Design review of an antibody Fv against the toxin RelE

The starting design is an antibody Fv that sits against a largely helical face of the addiction module toxin RelE from Puniceicoccales (the sequence may be one domain of the protein). All structures and binding effects described here are computed, not measured.

Target: MFTIYYDGEAETLIEELSAKARAEELNRDEKDLYRKIRKALQYLETNPRHPGLSSHEIDVLTEKYGVRIWESYLENKKAGARRMFWIYGPETKEITIVGIEKHPEPGRGFARVKLATKAIKRANDNQKRPKK

Starting design: VH: EVQLVESGGGLVQPGGSLRLSCAASGFDFDLYSMNWVRQAPGKGLEWVANIGDATGIQYYVDSVRGRFTISRDNAKNSLYLQMNSLRAEDTAVYYCARGKLHEFSLINNVLDYWGQGTLVTVSS VL: DIQMTQSPSTLSASVGDRVTITCRASQSISNNVAWYQQKPRKAPKLLIYKADELESGVPSRFSGSGSGTEFTLTISSLQPDDFATYYCQQYEDYLWTFGGGTKVEIK

A model of the two together, with the target as the first chain:
Amino acid sequence: MFTIYYDGEAETLIEELSAKARAEELNRDEKDLYRKIRKALQYLETNPRHPGLSSHEIDVLTEKYGVRIWESYLENKKAGARRMFWIYGPETKEITIVGIEKHPEPGRGFARVKLATKAIKRANDNQKRPKK
Amino acid sequence: EVQLVESGGGLVQPGGSLRLSCAASGFDFDLYSMNWVRQAPGKGLEWVANIGDATGIQYYVDSVRGRFTISRDNAKNSLYLQMNSLRAEDTAVYYCARGKLHEFSLINNVLDYWGQGTLVTVSS
Amino acid sequence: DIQMTQSPSTLSASVGDRVTITCRASQSISNNVAWYQQKPRKAPKLLIYKADELESGVPSRFSGSGSGTEFTLTISSLQPDDFATYYCQQYEDYLWTFGGGTKVEIK
Repeated sequence: MFTIYYDGEAETLIEELSAKARAEELNRDEKDLYRKIRKALQYLETNPRHPGLSSHEIDVLTEKYGVRIWESYLENKKAGARRMFWIYGPETKEITIVGIEKHPEPGRGFARVKLATKAIKRANDNQKRPKK
Repeated sequence: EVQLVESGGGLVQPGGSLRLSCAASGFDFDLYSMNWVRQAPGKGLEWVANIGDATGIQYYVDSVRGRFTISRDNAKNSLYLQMNSLRAEDTAVYYCARGKLHEFSLINNVLDYWGQGTLVTVSS
Repeated sequence: DIQMTQSPSTLSASVGDRVTITCRASQSISNNVAWYQQKPRKAPKLLIYKADELESGVPSRFSGSGSGTEFTLTISSLQPDDFATYYCQQYEDYLWTFGGGTKVEIK
């Protein structure tokens, strides 16, 4: 089991959706996104390799950010399917969500992806520390 | 007005089977994990089973694993417990209970609404 | 499994008394404890979660405290409606377990 954390705008989105869910105030699109995020997080917490996530390490983002960056899909993999970006860490048995796409956007790659960096910087620093 | 109404309890012989139902209303059922909790006469509470909201991942207490099956039908706002190979120690009031949405964490399971229960008696 | 040991099993008190119920976990559960009230022939009712967070609609005379392995439920001034059985529950890990219960009786 992994403990899931959220960073940056991903954290803001999660808190907004959760508050609306508790208040029974999710609109149709927000409910759809909420359900898909919850499903992805349920898989990620128990098995990051679950086939329903279609998780992949993204080499260009890994090079850019200096730690291994993973992509999972919030819905069936198709053009415009919303993506969720995450890392292992910063500590053992942790996963941090560093990006969540709110809207379908066909025809994009990774060049415009901007990820939250607080947890990435901590994970990068941990990788450089010598083990005893 | 959250409501959970259990049904399907009754008297059954050891080795028998019974199917419990829980009808949910007043909330977005498909967003919540759902649980069965039982209470033997004069005894404390025992969590029995949980089913996840989105993935349908199922968890069971060891004493019922392989004999009980939790399931849900989100189109009917209904939760089920299929109980097979019933034993005298399964005698209890069975409660349907909703998992609270207080974090996105899926292993945290606080039970914020409960039905009134349905009695299952397993007796020769 | 994480065991929850609840004490006392029975407590006699008068209206207006301060009542304290204790729950001990067999391993650290951080603040992942909930408290429930159950009256005879009724379903349990959630009072407190995250050790000290009061559920909506629960009177402010109820409070919770603790972390790690030891937790308390306190009723600051017992009312007639508070005579019931109270259960703690851990939700740190799967196989969510309850304490054995504390029956609060009129003295």

Binder residues carry H: for the heavy chain or L: for the light chain, and target residues have no prefix. Numbering is sequential along each chain and follows no antibody scheme.

The heavy chain makes nearly all the initial contact. In CDR-H1, H:Asp28 and H:Asp30 form salt bridges with Lys31 and Arg35, while H:Leu31 lies against Tyr34 and Arg35. In CDR-H2, H:Asp53 pairs with Arg38, and H:Ala54 and H:Thr55 cover Lys39, Gln42 and Tyr43. CDR-H3 reaches Ala21, Leu41, Gln42 and Glu45, and L:Tyr94 rests on Met1. Each candidate is built from, and compared with, the best design so far, called the parent.

Candidate 1. H:D28I replaces the partner of Lys31, and H:T55N replaces a threonine that contacts Lys39 and Tyr43 and hydrogen bonds to Gln42. Versus the parent, this variant is probably the weaker binder. No reliable bound structure emerges, so its contacts are unknown. Isoleucine cannot form a salt bridge and asparagine lacks threonine's methyl group, and either loss could matter.

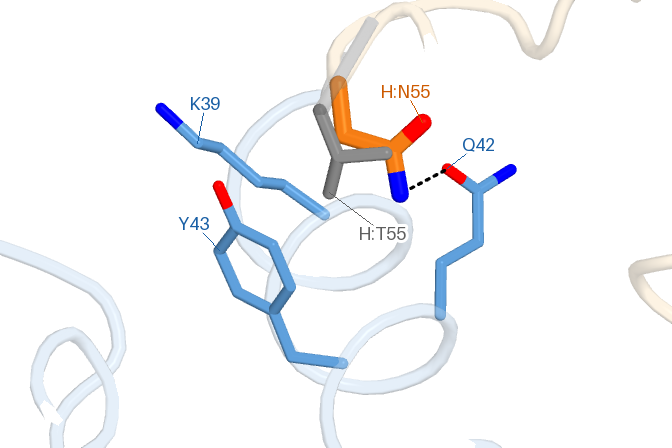
H:T55N beside Lys39, Gln42 and Tyr43, with the old side chain gray, the new one orange and target residues blue. Only one of the repeated predictions is pictured each time, with dashes for its possible hydrogen bonds; the text counts only contacts that most of the models share.

Candidate 2. H:D28Y and H:D30L replace the aspartates facing Lys31 and Arg35, H:T55R alters the contact with Gln42, and H:F104W enlarges a ring that only grazes Tyr6 and Arg38. With these in place, predicted binding is far weaker than for the parent. The model cannot place the Fv with confidence. Removing acids and adding an arginine plausibly suits this basic helix poorly, though no mutation is tested alone.

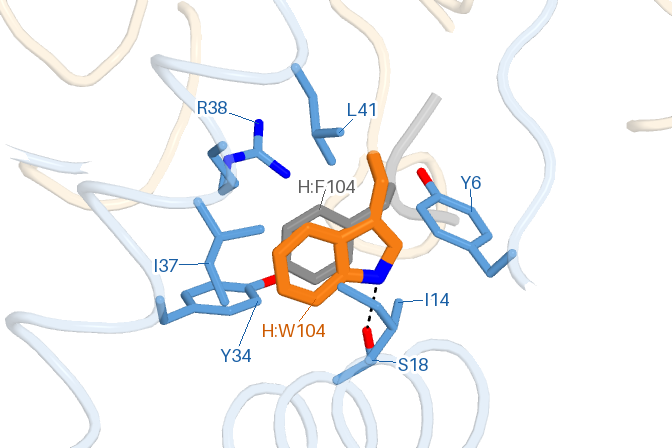
H:F104W among Tyr6, Ile14, Ser18, Tyr34, Ile37, Arg38 and Leu41.

Candidate 3. H:F27M and H:Y32I change residues that brush Glu24 and Ala21, respectively. H:D53Q neutralizes the partner of Arg38 and Gln42, and H:E103L replaces a glutamate with no stable contact. The binder is expected to show a large loss in affinity relative to the parent. Its position on the target is uncertain. The missing salt bridge to Arg38 is one possible cause, and the loss of aromatics that may support CDR-H1 is another.

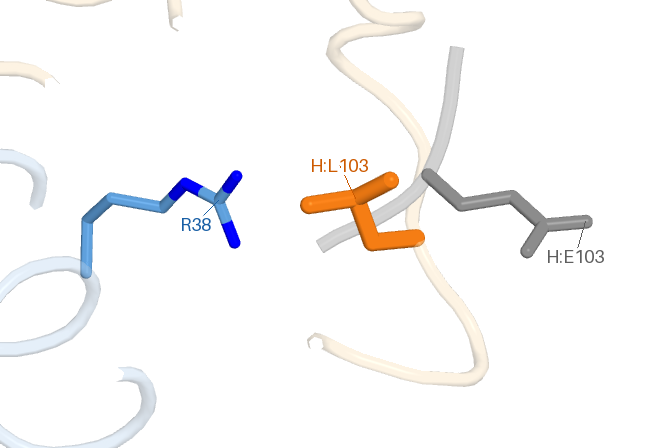
H:E103L shown with Arg38.

Candidate 4. H:D28E and H:D30N change the partners of Lys31 and Arg35, H:L31V shortens the side chain on Tyr34 and Arg35, and L:Y94F removes a hydroxyl from the ring on Met1. This variant is one to drop, as it is predicted to bind far worse. There is no trustworthy pose to inspect. Each mutation looks conservative, but together they may disturb the charge and reach that CDR-H1 needs along the helix.

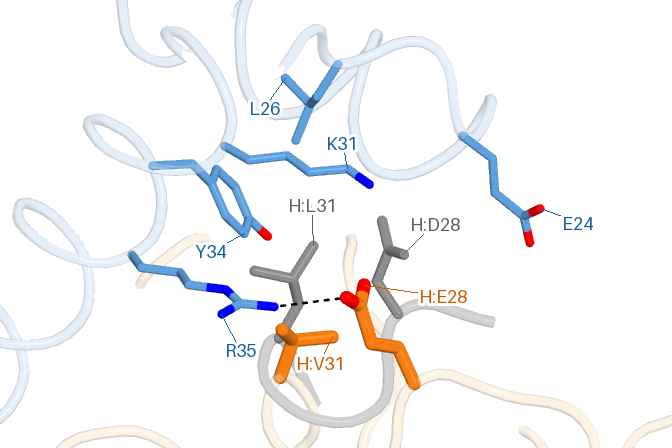
H:L31V and H:D28E near Glu24, Leu26, Lys31, Tyr34 and Arg35.

Candidate 5. H:F27H changes the ring at the edge of Glu24, and H:D53E lengthens the acid bound to Arg38 and Gln42. Should these be adopted, the target is predicted to be held about equally tightly. H:Glu53 keeps both the salt bridge and the hydrogen bond, which suggests that either acid serves here, while H:His27 finds no lasting partner. CDR-H3 gains contacts with Tyr6, Leu17 and Arg22, but H:Ile107 leaves Glu45. The starting design remains the parent.

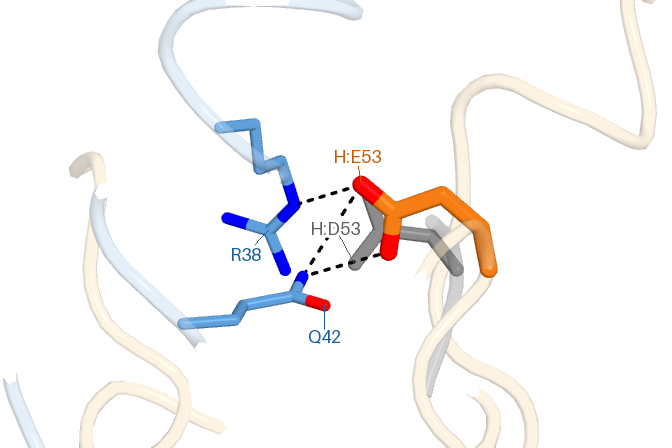
H:D53E beside Arg38 and Gln42.

Candidate 6. H:K100F replaces a lysine with no stable target contact, and H:L101F replaces the leucine on Ala21. Versus the parent, this variant is probably a much stronger binder. H:Phe100 lies against Arg22 and H:Phe101 against Arg38, while H:Tyr32 now hydrogen bonds to the Ala21 backbone. Some contacts with Met1, Lys39 and Glu45 lapse. Aromatic rings suit arginine's flat charged group and aliphatic stem, and removing a positive charge from this basic neighborhood may also help. Both mutations are carried forward.

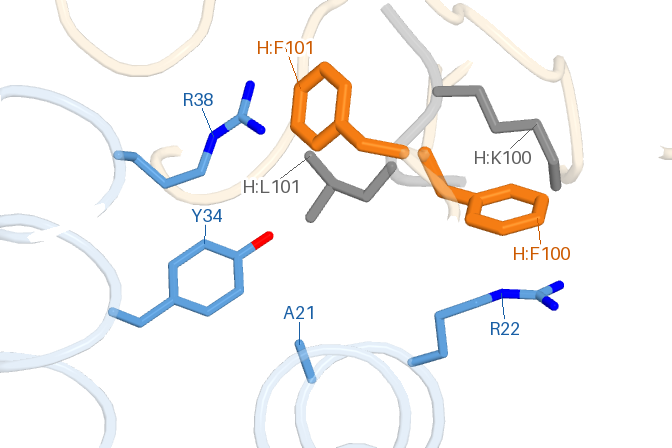
H:L101F and H:K100F with Ala21, Arg22, Tyr34 and Arg38.

Candidate 7. H:F100K returns lysine in place of the ring on Arg22, and H:N108P changes a CDR-H3 residue that makes no consistent contact. With these in place, modelled binding is far weaker than for the parent, and no dependable pose is found. Lysine could repel Arg22 and proline could distort the loop, so this is not a clean test of H:Phe100.

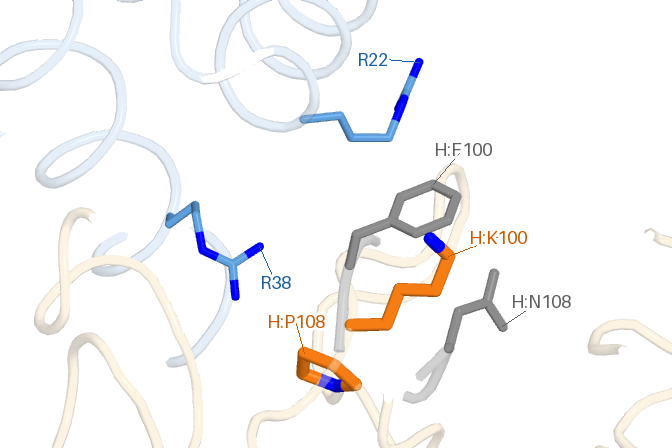
H:F100K and H:N108P with Arg22 and Arg38.

Candidate 8. H:F27H alters the marginal contact with Glu24, and H:Y32I replaces the tyrosine bonded to the Ala21 backbone. The binder is expected to lose affinity relative to the parent. H:His27 still skims Glu24, but H:Ile32 has no hydroxyl and no steady contact. Since H:F27H also appears in the neutral candidate 5, the lost hydrogen bond is the likelier explanation, although the backgrounds differ.

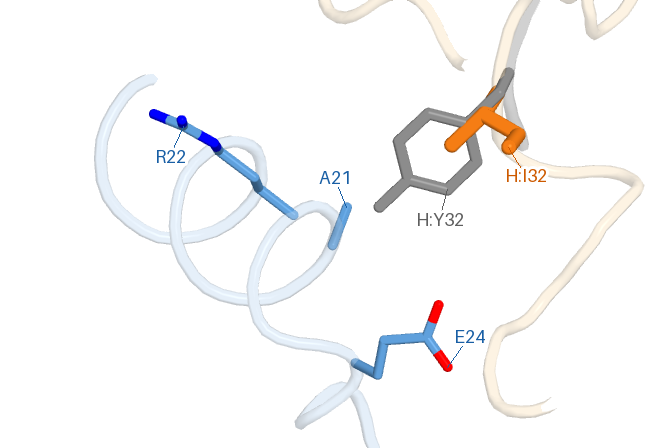
H:Y32I near Ala21, Arg22 and Glu24.

Candidate 9. H:F100M replaces the ring on Arg22, and L:E55D shortens a glutamate that forms a salt bridge with the same arginine. This variant is predicted to bind worse and is dropped. H:Met100 still touches Arg22, but L:Asp55 apparently falls short. The salt bridge from H:Asp112 to Arg22 also disappears, as does the contact of H:Phe104 with Ser18. The arrangement around Arg22 seems sensitive to side-chain shape and length.

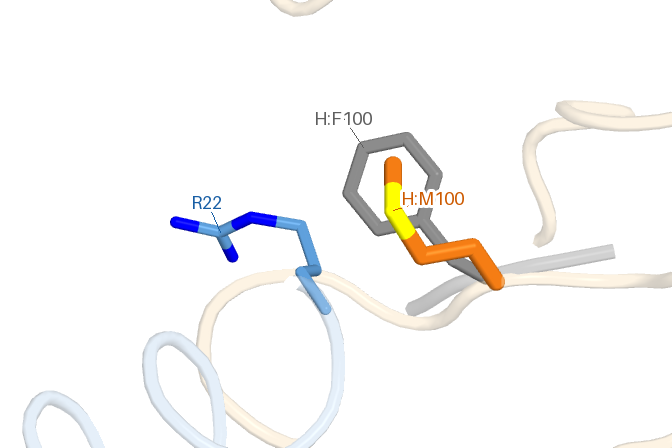
H:F100M beside Arg22.

Candidate 10. H:S105R replaces a serine whose backbone bonds to Arg38, and H:L106I reshapes the residue on Leu41 and Glu45. H:I57M and L:Y94L change residues without stable contacts in this parent. Should these be adopted, the target is predicted to be held more tightly. H:Arg105 forms a salt bridge with Glu45 and rests on Thr3, while H:Ile106 lies on Gln42 and Glu45 and makes a backbone hydrogen bond to the latter. H:Glu103 gains a backbone bond to Tyr6. H:Met57 only brushes Gln42 and Thr46, and L:Leu94 stays clear. The new charge pair is a plausible contributor, but is not isolated. All four mutations join the parent.

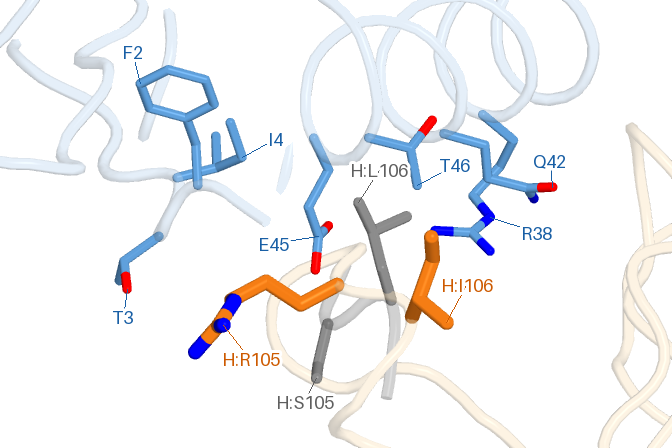
H:L106I and H:S105R with Phe2, Thr3, Ile4, Arg38, Gln42, Glu45 and Thr46.

Candidate 11. H:F101Y adds a hydroxyl to the ring on Arg38. H:F104I replaces a ring that now sits among Ile14, Ser18, Tyr34, Ile37, Arg38 and Leu41, with a backbone bond to Arg38. Versus the parent, this variant is probably a much weaker binder. H:Tyr101 stays on Arg38. H:Ile104 gains a backbone bond to Tyr6 but loses Ser18, Ile37 and the bond to Arg38. A smaller, branched side chain likely fills this largely hydrophobic pocket poorly, though the added hydroxyl may share the cost.

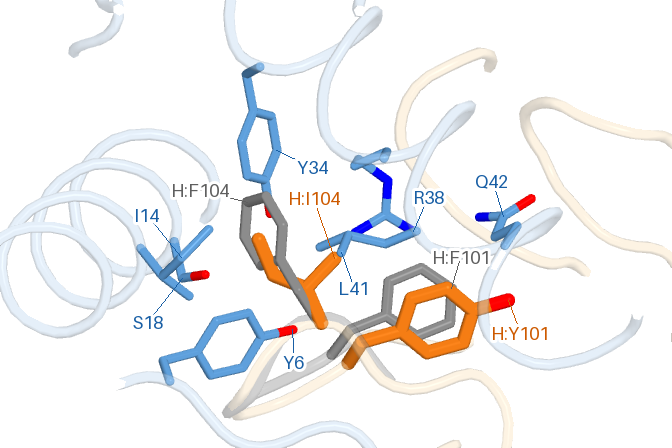
H:F104I and H:F101Y with Tyr6, Ile14, Ser18, Tyr34, Arg38, Leu41 and Gln42.

Candidate 12. H:F27W enlarges the ring near Glu24, and H:D112Y replaces an aspartate that lies against Arg22 and forms a salt bridge with it. With these in place, predicted binding is weaker than for the parent. H:Trp27 remains peripheral. H:Tyr112 touches Arg22, and L:Tyr49 now contacts and hydrogen bonds to it, but these additions apparently do not make up for the lost charge pair.

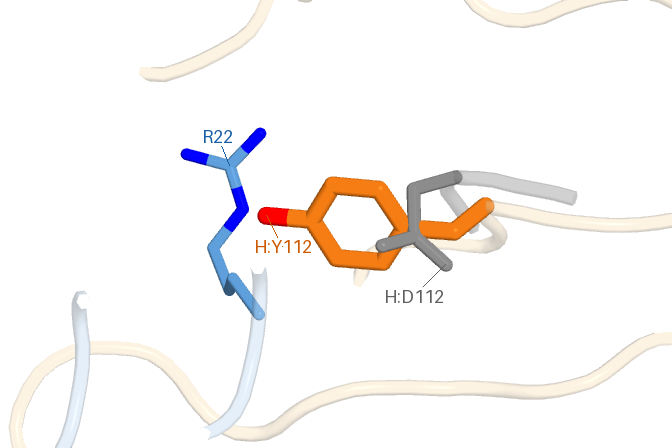
H:D112Y beside Arg22.

Candidate 13. H:Y32S shortens the residue bonded to Ala21, H:F100Y and H:F101L change the rings on Arg22 and Arg38, and H:F104L changes the ring in the pocket. The binder is expected to show a loss in affinity relative to the parent. H:Tyr100 adds a hydrogen bond to Ser18 and H:Leu101 stays on Arg38. However, H:Ser32 loses Ala21, H:Leu104 misses Ile37 and Leu41, and H:Asp53 loses its bond to Gln42. Shorter reach at several sites may be responsible, and the effect of H:F100Y alone is unknown.

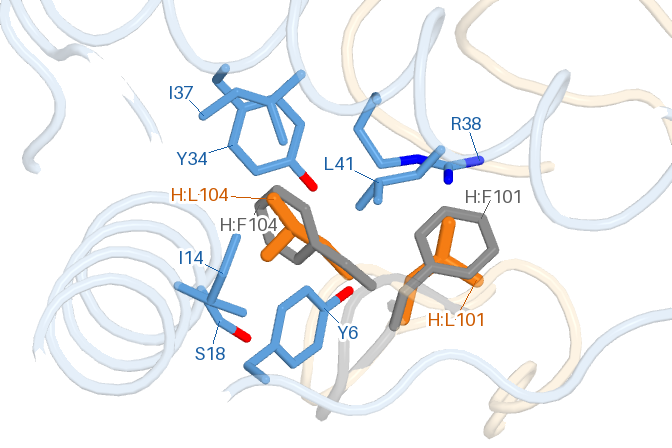
H:F104L and H:F101L with Tyr6, Ile14, Ser18, Tyr34, Ile37, Arg38 and Leu41.

Candidate 14. H:G52L adds a side chain in CDR-H2, and L:E53S removes a charge in CDR-L2. Neither old residue has a steady target contact. This variant is a keeper, predicted to bind better than the parent. H:Leu52 settles against Gln42, while L:Ser53 remains out of contact. H:Thr55 regains Lys39, H:Met57 reaches Tyr43 and H:Arg105 reaches Ile4. Leucine may fill a gap and seat CDR-H2 more snugly, although an indirect effect of the serine cannot be excluded. Both mutations are carried forward.

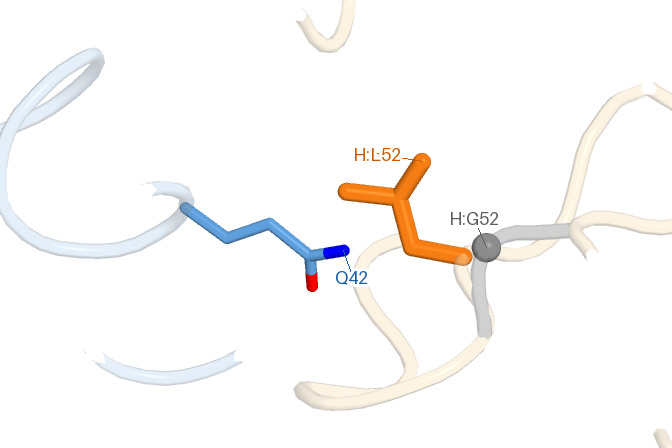
H:G52L beside Gln42.

Candidate 15. H:F104M puts a flexible side chain in place of the pocket ring, and H:N108G trims a residue with no stable contact. Should these be adopted, the target is predicted to be held more weakly. H:Met104 touches most of the same pocket and makes backbone bonds to Tyr6 and Ser18, so its contacts alone do not explain the result. Elsewhere, H:Arg105 leaves Thr3 and Ile4, and H:Glu103 approaches the like-charged Glu15. Methionine and glycine may both leave the loop less well ordered.

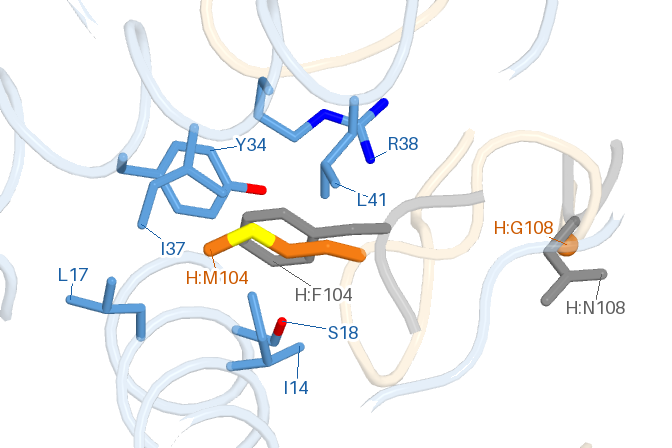
H:F104M and H:N108G with Ile14, Leu17, Ser18, Tyr34, Ile37, Arg38 and Leu41.

The best design is candidate 14, which has a confidently modelled interface and is predicted to bind far better than the starting design. It carries H:G52L, H:I57M, H:K100F, H:L101F, H:S105R, H:L106I, L:E53S and L:Y94L.

Final design: VH: EVQLVESGGGLVQPGGSLRLSCAASGFDFDLYSMNWVRQAPGKGLEWVANILDATGMQYYVDSVRGRFTISRDNAKNSLYLQMNSLRAEDTAVYYCARGFFHEFRIINNVLDYWGQGTLVTVSS VL: DIQMTQSPSTLSASVGDRVTITCRASQSISNNVAWYQQKPRKAPKLLIYKADSLESGVPSRFSGSGSGTEFTLTISSLQPDDFATYYCQQYEDLLWTFGGGTKVEIK

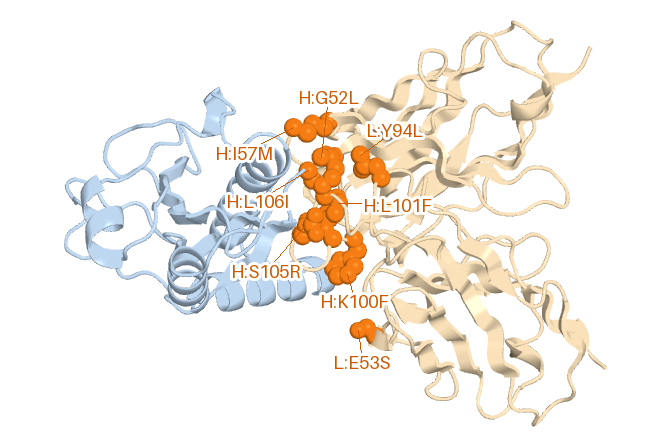
The final complex, with the target pale blue, the binder pale orange and side chains that differ from the start as orange spheres.

For this target, the predictions favor a hydrophobic CDR-H3 flanked by well-placed charges. H:Phe104 occupies the pocket lined by Ile14, Tyr34, Ile37 and Leu41, while H:Phe100 and H:Phe101 cover Arg22 and Arg38. Acids meet the basic residues: H:Asp28 at Lys31, H:Asp30 at Arg35, H:Asp53 (or possibly glutamate) at Arg38, and H:Asp112 and L:Glu55 at Arg22. The favored designs also place H:Arg105 and H:Ile106 at Glu45, keep H:Tyr32 bonded to the Ala21 backbone, and cover Gln42 and Tyr43 with H:Leu52, H:Thr55 and H:Met57.

The predictions disfavor neutralizing those acids, shortening L:Glu55, shrinking H:Tyr32, or replacing H:Phe104 with a nonaromatic side chain. Candidates that change H:Thr55 or H:Asn108 also fare worse. Every candidate combines mutations, so these preferences are inferences, firmest where they recur, as at H:Tyr32 and H:Phe104.